Scientist: The target is the CRISPR-associated protein Cas2 from Alicyclobacillus, possibly just one domain of it. Target sequence: MKRFLISAEFHTSSTTRKKVSRLLSSLGEVYQPQESLWIVYSDCTKDEIGKRVLSVMNSQDHVIVTNIGGVYYSGCDKDFNKYLTQHVNQH
The binder is a minibinder of 69 residues. Starting sequence: EPFPGYSPFAVFLLKDKKGKDQVLVLFKKDDDDKDDDDDDDYLAVIMPKSNYKPGQKYKKSNFEFYRLN
Every structure and every binding effect we discuss is computed, not measured.

Scientist: The first variant has two mutations: glutamine in place of Leu14 and valine in place of Leu43. On the binder's first strand, Leu14 only grazes the target's Ser7 and Gln34. On its third strand, Leu43 lies against the target's Tyr72. Does the pair bring about stronger predicted binding than that of the running best, here the starting design?

Colleague: Yes, much stronger binding is predicted, and the variant becomes the running best. The Gln14 side chain hydrogen-bonds to the target's Ser7 and to the backbone of its Ser36, and it rests against Gln34 and Ser36. Val43 keeps the contact with Tyr72. A polar side chain probably suits this polar patch better than leucine does, but the mutations came together, so neither can claim the credit.

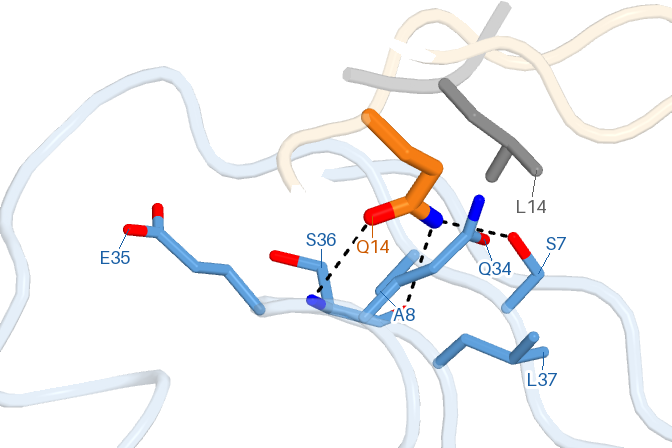
Glutamine in place of the binder's Leu14, with the old side chain gray, the new one orange and the target's Ser7, Ala8, Gln34, Glu35, Ser36 and Leu37 blue. Dashes in these pictures mark polar contacts in a single prediction; the text goes by what most predictions agree on, which may be fewer bonds.

Scientist: Next is histidine in place of Glu64, on the binder's fourth strand. Glu64 pairs backbone to backbone with the target's Tyr73, and its side chain both hydrogen-bonds to that tyrosine and lies against it. Is predicted binding to the target diminished in this variant?

Colleague: No; it is predicted to be enhanced, so His64 is carried forward. The backbone pairing and the contact with Tyr73 remain, while the side chain's hydrogen bond goes. One aromatic ring beside another may be the better match here. Away from the mutation, the binder's Asp37 and Asp39 also gain salt bridges, to the target's Lys46 and Arg3.

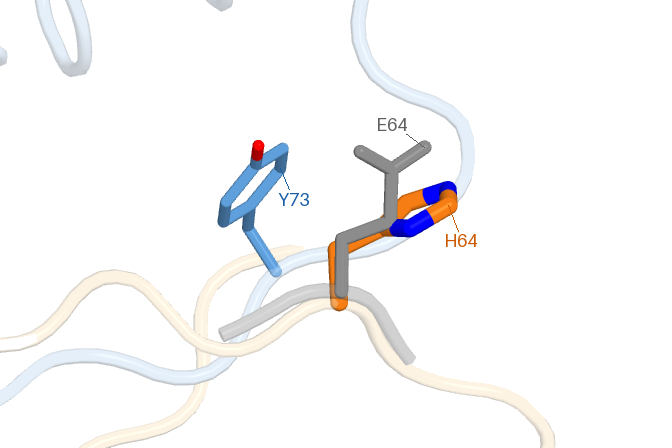
Histidine in place of the binder's Glu64, shown with the target's Tyr73.

Scientist: Same position: glycine in place of His64, which pairs with the backbone of the target's Tyr73 and covers part of its side. Would you call that a predicted gain or a loss for binding?

Colleague: Seemingly a loss, going by the prediction, so His64 stays. Gly64 keeps the backbone hydrogen bond to Tyr73 but has no side chain to lay against it. That missing contact is the likely reason, though the binder's Asp39 also loses its contacts with the target's Ile68 and Gly69.

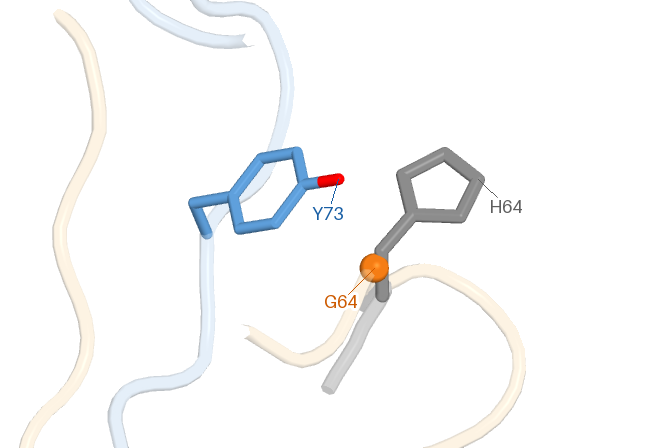
Glycine in place of the binder's His64, shown with the target's Tyr73.

Scientist: Now valine in place of Tyr66, also on the fourth strand. Tyr66 pairs with the backbone of the target's Val71. Its side chain lies against Leu84, Thr85, Val88 and Asn89 and hydrogen-bonds to the backbone of Thr85. Does the mutation raise, lower or preserve predicted binding?

Colleague: It raises it, according to the prediction, and Val66 joins the running best. The backbone pairing holds. The side chain gives up Thr85 and Val88 but now meets the target's Val71 and Tyr73, along with Leu84 and Asn89. A compact, nonpolar side chain probably suits these neighbors, enough to outweigh the lost hydrogen bond.

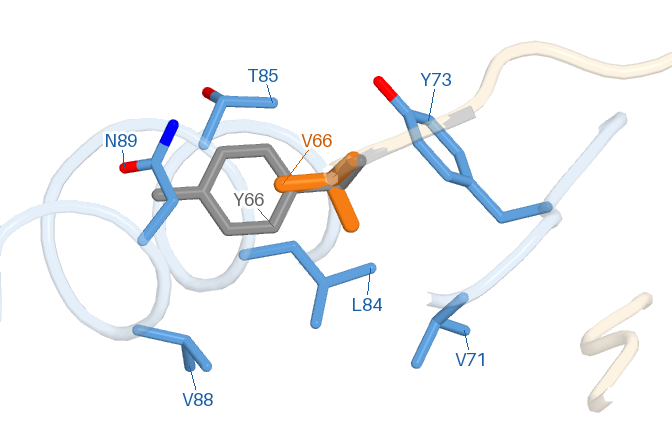
Valine in place of the binder's Tyr66, shown with the target's Val71, Tyr73, Leu84, Thr85, Val88 and Asn89.

Scientist: On the second strand, consider arginine in place of Gln22, which hydrogen-bonds to the target's Gln34 and rests against its Phe80. Is predicted binding lost with this mutation?

Colleague: Yes, binding is predicted to decline, and Gln22 stays. The surprise is that Arg22 keeps both old contacts and adds two: a salt bridge to the target's Asp77 and a contact with Cys76. Meanwhile, the binder's Phe9 loses Ile64, and its Phe12 loses Ser7 and Ala8. The new charge pairing probably doesn't repay that lost nonpolar contact.

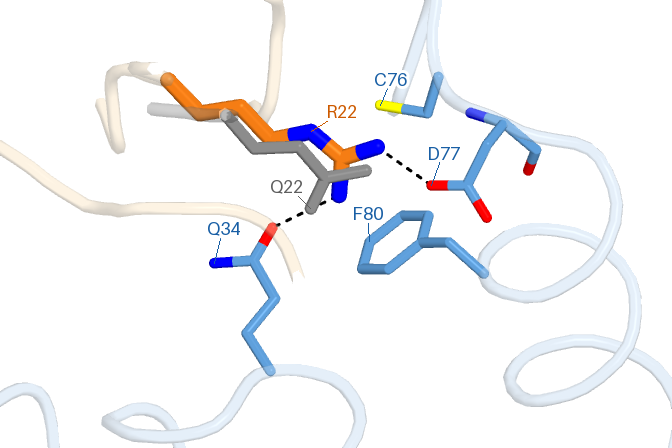
Arginine in place of the binder's Gln22, shown with the target's Gln34, Cys76, Asp77 and Phe80.

Scientist: Then threonine in place of Tyr42, at the start of the third strand, where the tyrosine lies against the target's Thr66. How do you rate it in the predictions: helps, hurts or neutral?

Colleague: Hurts, by prediction, so Tyr42 stays. Thr42 still touches Thr66 and even hydrogen-bonds to it. But the binder's Asp39 loses its salt bridge to the target's Arg3 and its contact with Ile68. Threonine is much smaller than tyrosine, and the lost bulk may matter more than the added hydrogen bond.

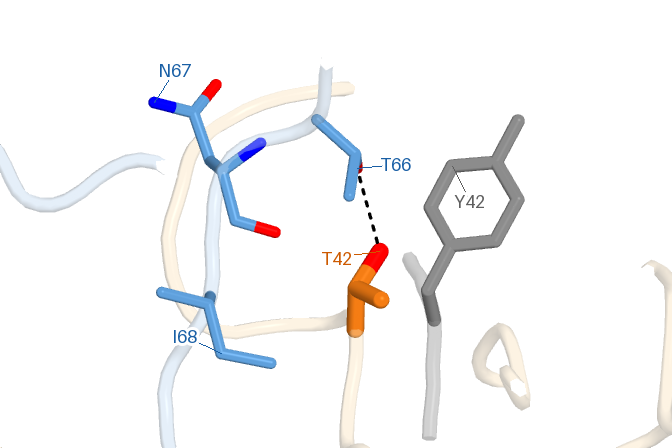
Threonine in place of the binder's Tyr42, shown with the target's Thr66, Asn67 and Ile68.

Scientist: What about arginine in place of Lys29, on the second strand? That lysine has no steady contact with the target. Does the variant bring about stronger predicted binding than that of the running best?

Colleague: No; predicted binding about matches the reference, and the running best is unchanged. Arg29 makes no steady contact either. Swapping one positive side chain for another, away from the target, would be expected to change little. A few contacts shift in the binder's loop of aspartates, with no clear effect.

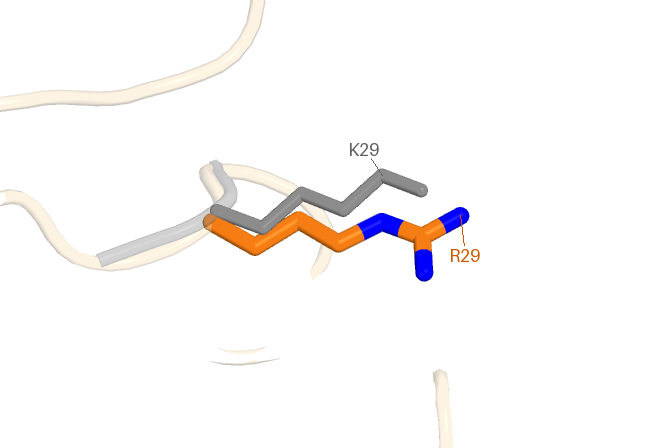
Arginine in place of the binder's Lys29, with no target residue close enough to be drawn.

Scientist: That loop holds the next mutation, proline in place of Asp39. The aspartate forms a salt bridge with the target's Arg3 and lies against Ile68 and Gly69. Is predicted binding diminished in this variant?

Colleague: No, it is predicted to be essentially undiminished, but with no gain the running best keeps Asp39. Pro39 still touches Ile68 and gains a backbone hydrogen bond with Gly69, while the salt bridge is gone. The charge pairing with Arg3 therefore seems dispensable, perhaps because the new backbone bond makes up for it.

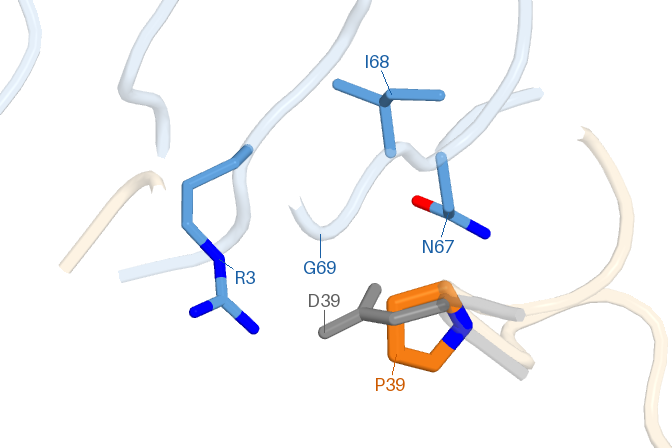
Proline in place of the binder's Asp39, shown with the target's Arg3, Asn67, Ile68 and Gly69.

Scientist: Back to position 42, this time with valine in place of Tyr42, whose contact is the target's Thr66. In the predictions, is that a gain or a loss for binding?

Colleague: Seemingly a predicted loss, so the tyrosine stays again. Val42 touches Thr66 and also Ile68, so the immediate contacts look no poorer. Elsewhere, the binder's Asn69 loses its hydrogen bond to the backbone of the target's Asn89. Threonine and valine differ in polarity but are both small, which hints that size is what this position misses.

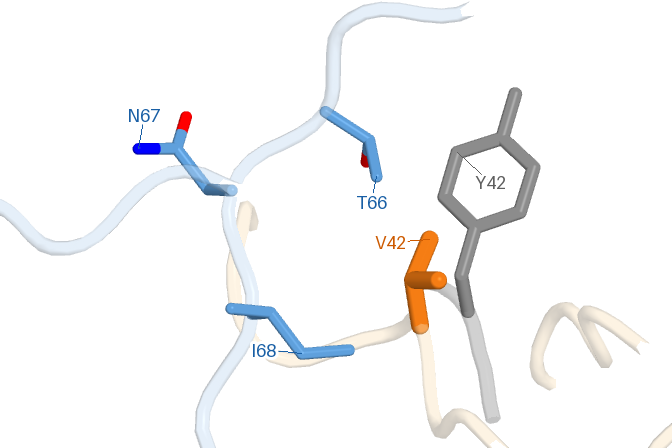
Valine in place of the binder's Tyr42, shown with the target's Thr66, Asn67 and Ile68.

Scientist: Two residues along the third strand, take leucine in place of Ala44. The alanine pairs backbone to backbone with the target's Tyr72. Does the mutation raise, lower or preserve predicted binding?

Colleague: It lowers it, and the predicted drop is large; Ala44 stays. Leu44 keeps the pairing, adds a backbone hydrogen bond with the target's Gly70 and touches Leu5 and Val71. Yet contacts disappear elsewhere: the binder's Phe12 with Glu9, Lys15 with Glu35, and Lys18 with Asp79. The likely reason is size, with leucine too bulky for a strand held this close to the target.

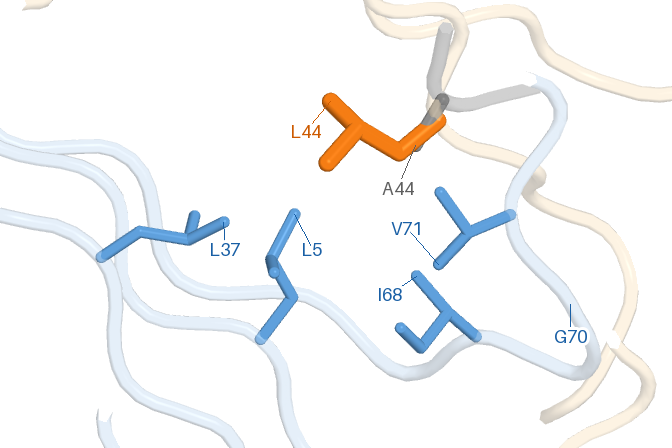
Leucine in place of the binder's Ala44, shown with the target's Leu5, Leu37, Ile68, Gly70 and Val71.

Scientist: Next, glutamine in place of Phe63, in the loop just before the fourth strand. The phenylalanine lies against the target's Tyr72, Tyr73 and Ser74. Is predicted binding lost with it?

Colleague: Yes, binding is predicted to decline sharply, and Phe63 stays. The whole binder shifts on the target. Gln63 ends up against Thr85, and the binder's Phe9 and Phe12 lose their contacts with Ile64, Ser7 and Ala8. A polar side chain is probably a poor stand-in for an aromatic one beside two tyrosines.

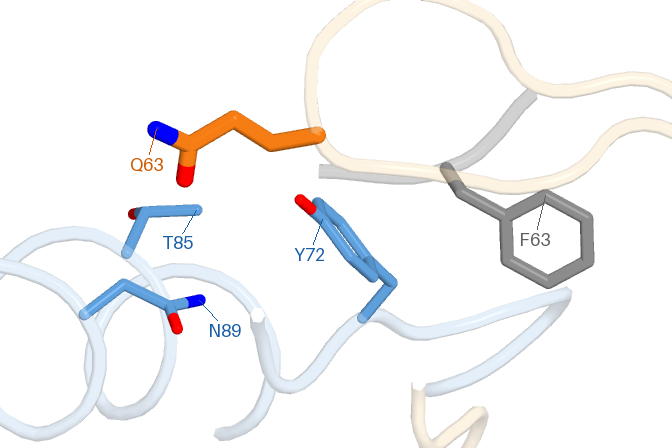
Glutamine in place of the binder's Phe63, with the old binder laid onto the new pose and the target's Tyr72, Thr85 and Asn89 drawn.

Scientist: Now leucine in place of Lys17, in the loop between the first two strands. The lysine side chain hydrogen-bonds to the backbone of the target's Gln32 and rests against Tyr83. Helps, hurts or neutral, as predicted?

Colleague: Hurts, the predictions say, so Lys17 stays. Leu17 reaches neither Gln32 nor Tyr83 and lies against the target's Glu35 instead. Leucine cannot replace the lysine's hydrogen bond, and a nonpolar side chain gains little beside a charged glutamate, which probably accounts for the loss.

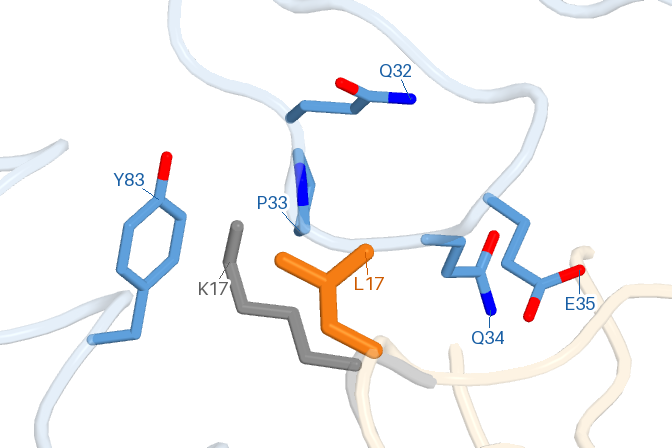
Leucine in place of the binder's Lys17, shown with the target's Gln32, Pro33, Gln34, Glu35 and Tyr83.

Scientist: Near the end of the chain, try lysine in place of Leu68. The leucine touches the target's Arg3, Ile39, Gly69 and Gly70, and its backbone hydrogen-bonds to Arg3 and Gly69. Does this variant bring about stronger predicted binding than that of the running best?

Colleague: No, binding is predicted to weaken by a wide margin, and Leu68 stays. Lys68 loses all of those contacts and does little more than brush the target's Asn89. A positive side chain is probably unwelcome where leucine met nonpolar Ile39 and positively charged Arg3.

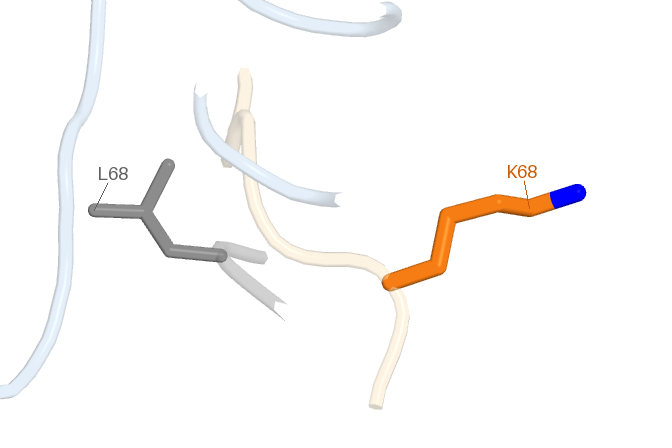
Lysine in place of the binder's Leu68, with the old binder laid onto the new pose and no target residue close enough to be drawn.

Scientist: Then isoleucine in place of Pro48, at the end of the third strand, where the proline lies against the target's Gly75 and Cys76. Is predicted binding diminished?

Colleague: Yes, it is predicted to be diminished, so Pro48 stays. Ile48 keeps Gly75 but loses Cys76. The binder's Lys20 also loses its salt bridge to the target's Asp77, and Asp39 loses the one to Arg3. Isoleucine is nonpolar too, so the difference probably lies in shape rather than polarity.

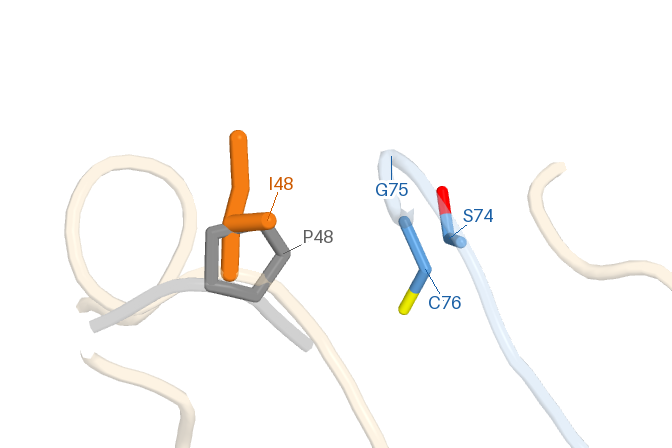
Isoleucine in place of the binder's Pro48, shown with the target's Ser74, Gly75 and Cys76.

Scientist: Mid-strand, there is leucine in place of Val45, which lies against the target's Tyr72. A predicted gain or a loss?

Colleague: Seemingly neither; the prediction is a wash, and Val45 stays. Leu45 keeps the contact with Tyr72. One nonpolar side chain probably does the job there about as well as the other.

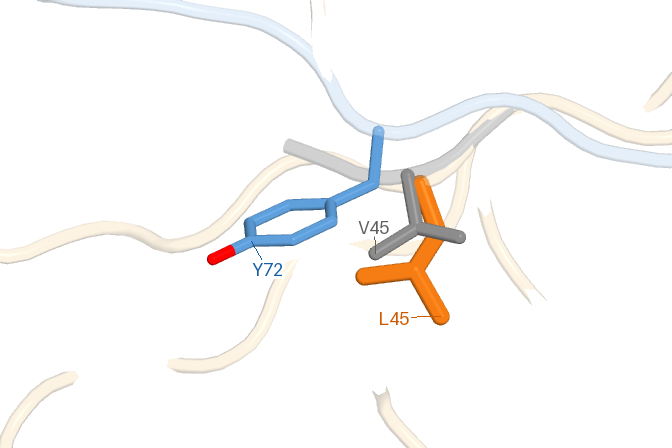
Leucine in place of the binder's Val45, shown with the target's Tyr72.

Scientist: Here two mutations return together: leucine in place of Lys17 and threonine in place of Tyr42. As before, Lys17 holds the target's Gln32 and Tyr83, and Tyr42 lies against Thr66. Does the pair raise, lower or preserve predicted binding?

Colleague: It lowers it, by prediction, and the running best stands. Leu17 again lies against Glu35. Thr42 again touches and hydrogen-bonds to Thr66, now with a backbone hydrogen bond to Gly69 as well. Each mutation alone is also predicted to weaken binding, and nothing suggests that one repairs the other.

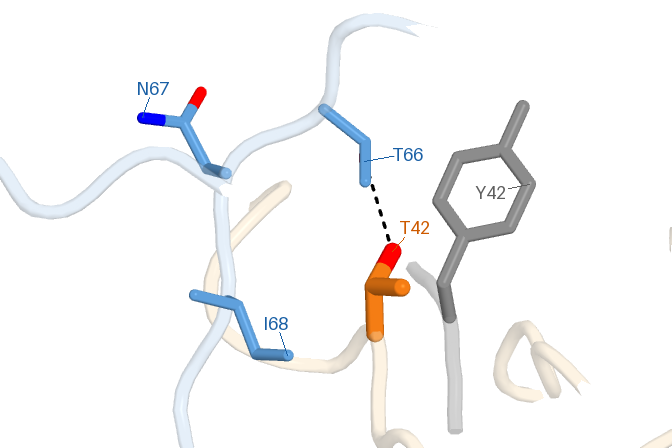
Threonine in place of the binder's Tyr42 in the double variant, shown with the target's Thr66, Asn67 and Ile68.

Scientist: Position 45 again, with isoleucine in place of Val45 and the target's Tyr72 as the contact. Is predicted binding lost?

Colleague: No, it is predicted to be preserved, and Val45 stays for want of a gain. Ile45 keeps Tyr72. The binder's Asp36 loses a backbone hydrogen bond to the target's Lys46, as it did with Arg29, again at no visible cost. With leucine also neutral, the position seems to ask mainly for a nonpolar side chain.

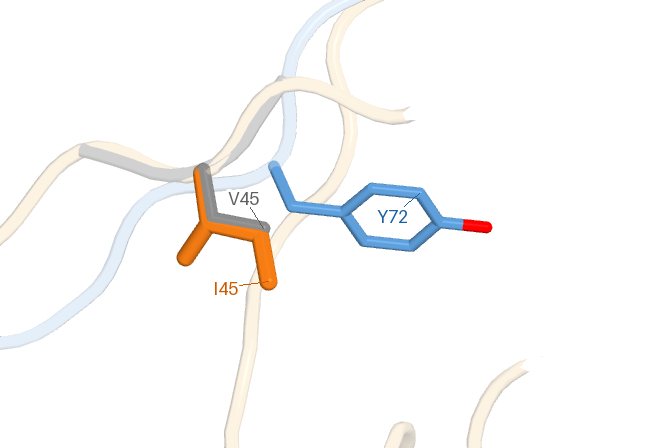
Isoleucine in place of the binder's Val45, shown with the target's Tyr72.

Scientist: And valine in place of Met47, on the third strand, where the methionine makes only slight contact with the target's Ser74 and Cys76. Helps, hurts or neutral, in the predictions?

Colleague: Hurts, by prediction, so Met47 stays. Val47 makes the same slight contact. The binder's Asp39 gives up its salt bridge to the target's Arg3, but neighboring Asp40 picks it up. The contacts don't really explain this result.

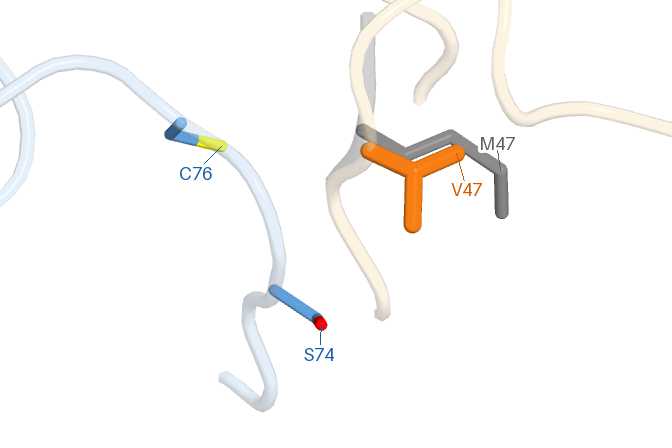
Valine in place of the binder's Met47, shown with the target's Ser74 and Cys76.

Scientist: So where does the running best end up?

Colleague: With four mutations: Gln14, Val43, His64 and Val66. It is predicted to bind far better than the starting design. Final sequence: EPFPGYSPFAVFLQKDKKGKDQVLVLFKKDDDDKDDDDDDDYVAVIMPKSNYKPGQKYKKSNFHFVRLN

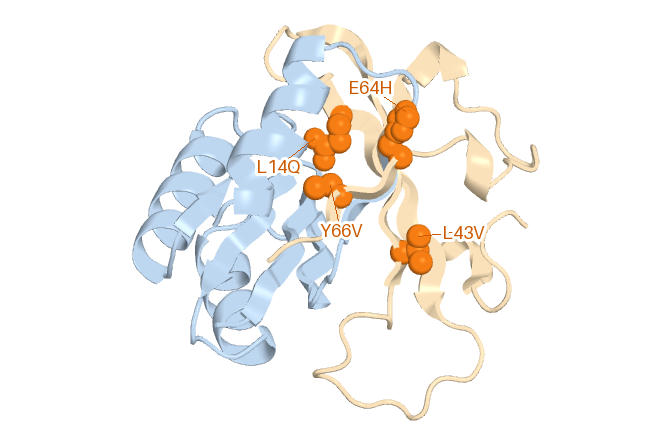
The whole final complex, with the target pale blue, the binder pale orange and the side chains that differ from the start as orange spheres.

Scientist: What does this target want from a binder, then?

Colleague: The predictions favor a binder that lays its third and fourth strands along the target's strand around Val71 to Ser74, and that keeps the right side chain at a few key positions. Phe63 should stay aromatic beside Tyr72 and Tyr73, and Leu68 nonpolar near Ile39; polar or charged replacements there cost the most. Ala44 should stay small, since leucine is just as costly.

At position 64, histidine is favored over both glutamate and glycine, and at 66, valine over tyrosine. Tyr42 does better than two smaller side chains. Position 45 accepts valine, leucine or isoleucine. Lys17 earns its place through Gln32 and Tyr83, Pro48 is favored over isoleucine, and Met47 over valine for reasons that remain unclear.

Gln14 looks well suited to the polar patch around Ser7 and Ser36, but it arrived with Val43, so that lesson stays tentative. The thing to avoid is judging a mutation only by the contacts it adds: Arg22 and Leu44 both gain some locally, yet both are predicted to weaken binding while contacts on the first strand slip away.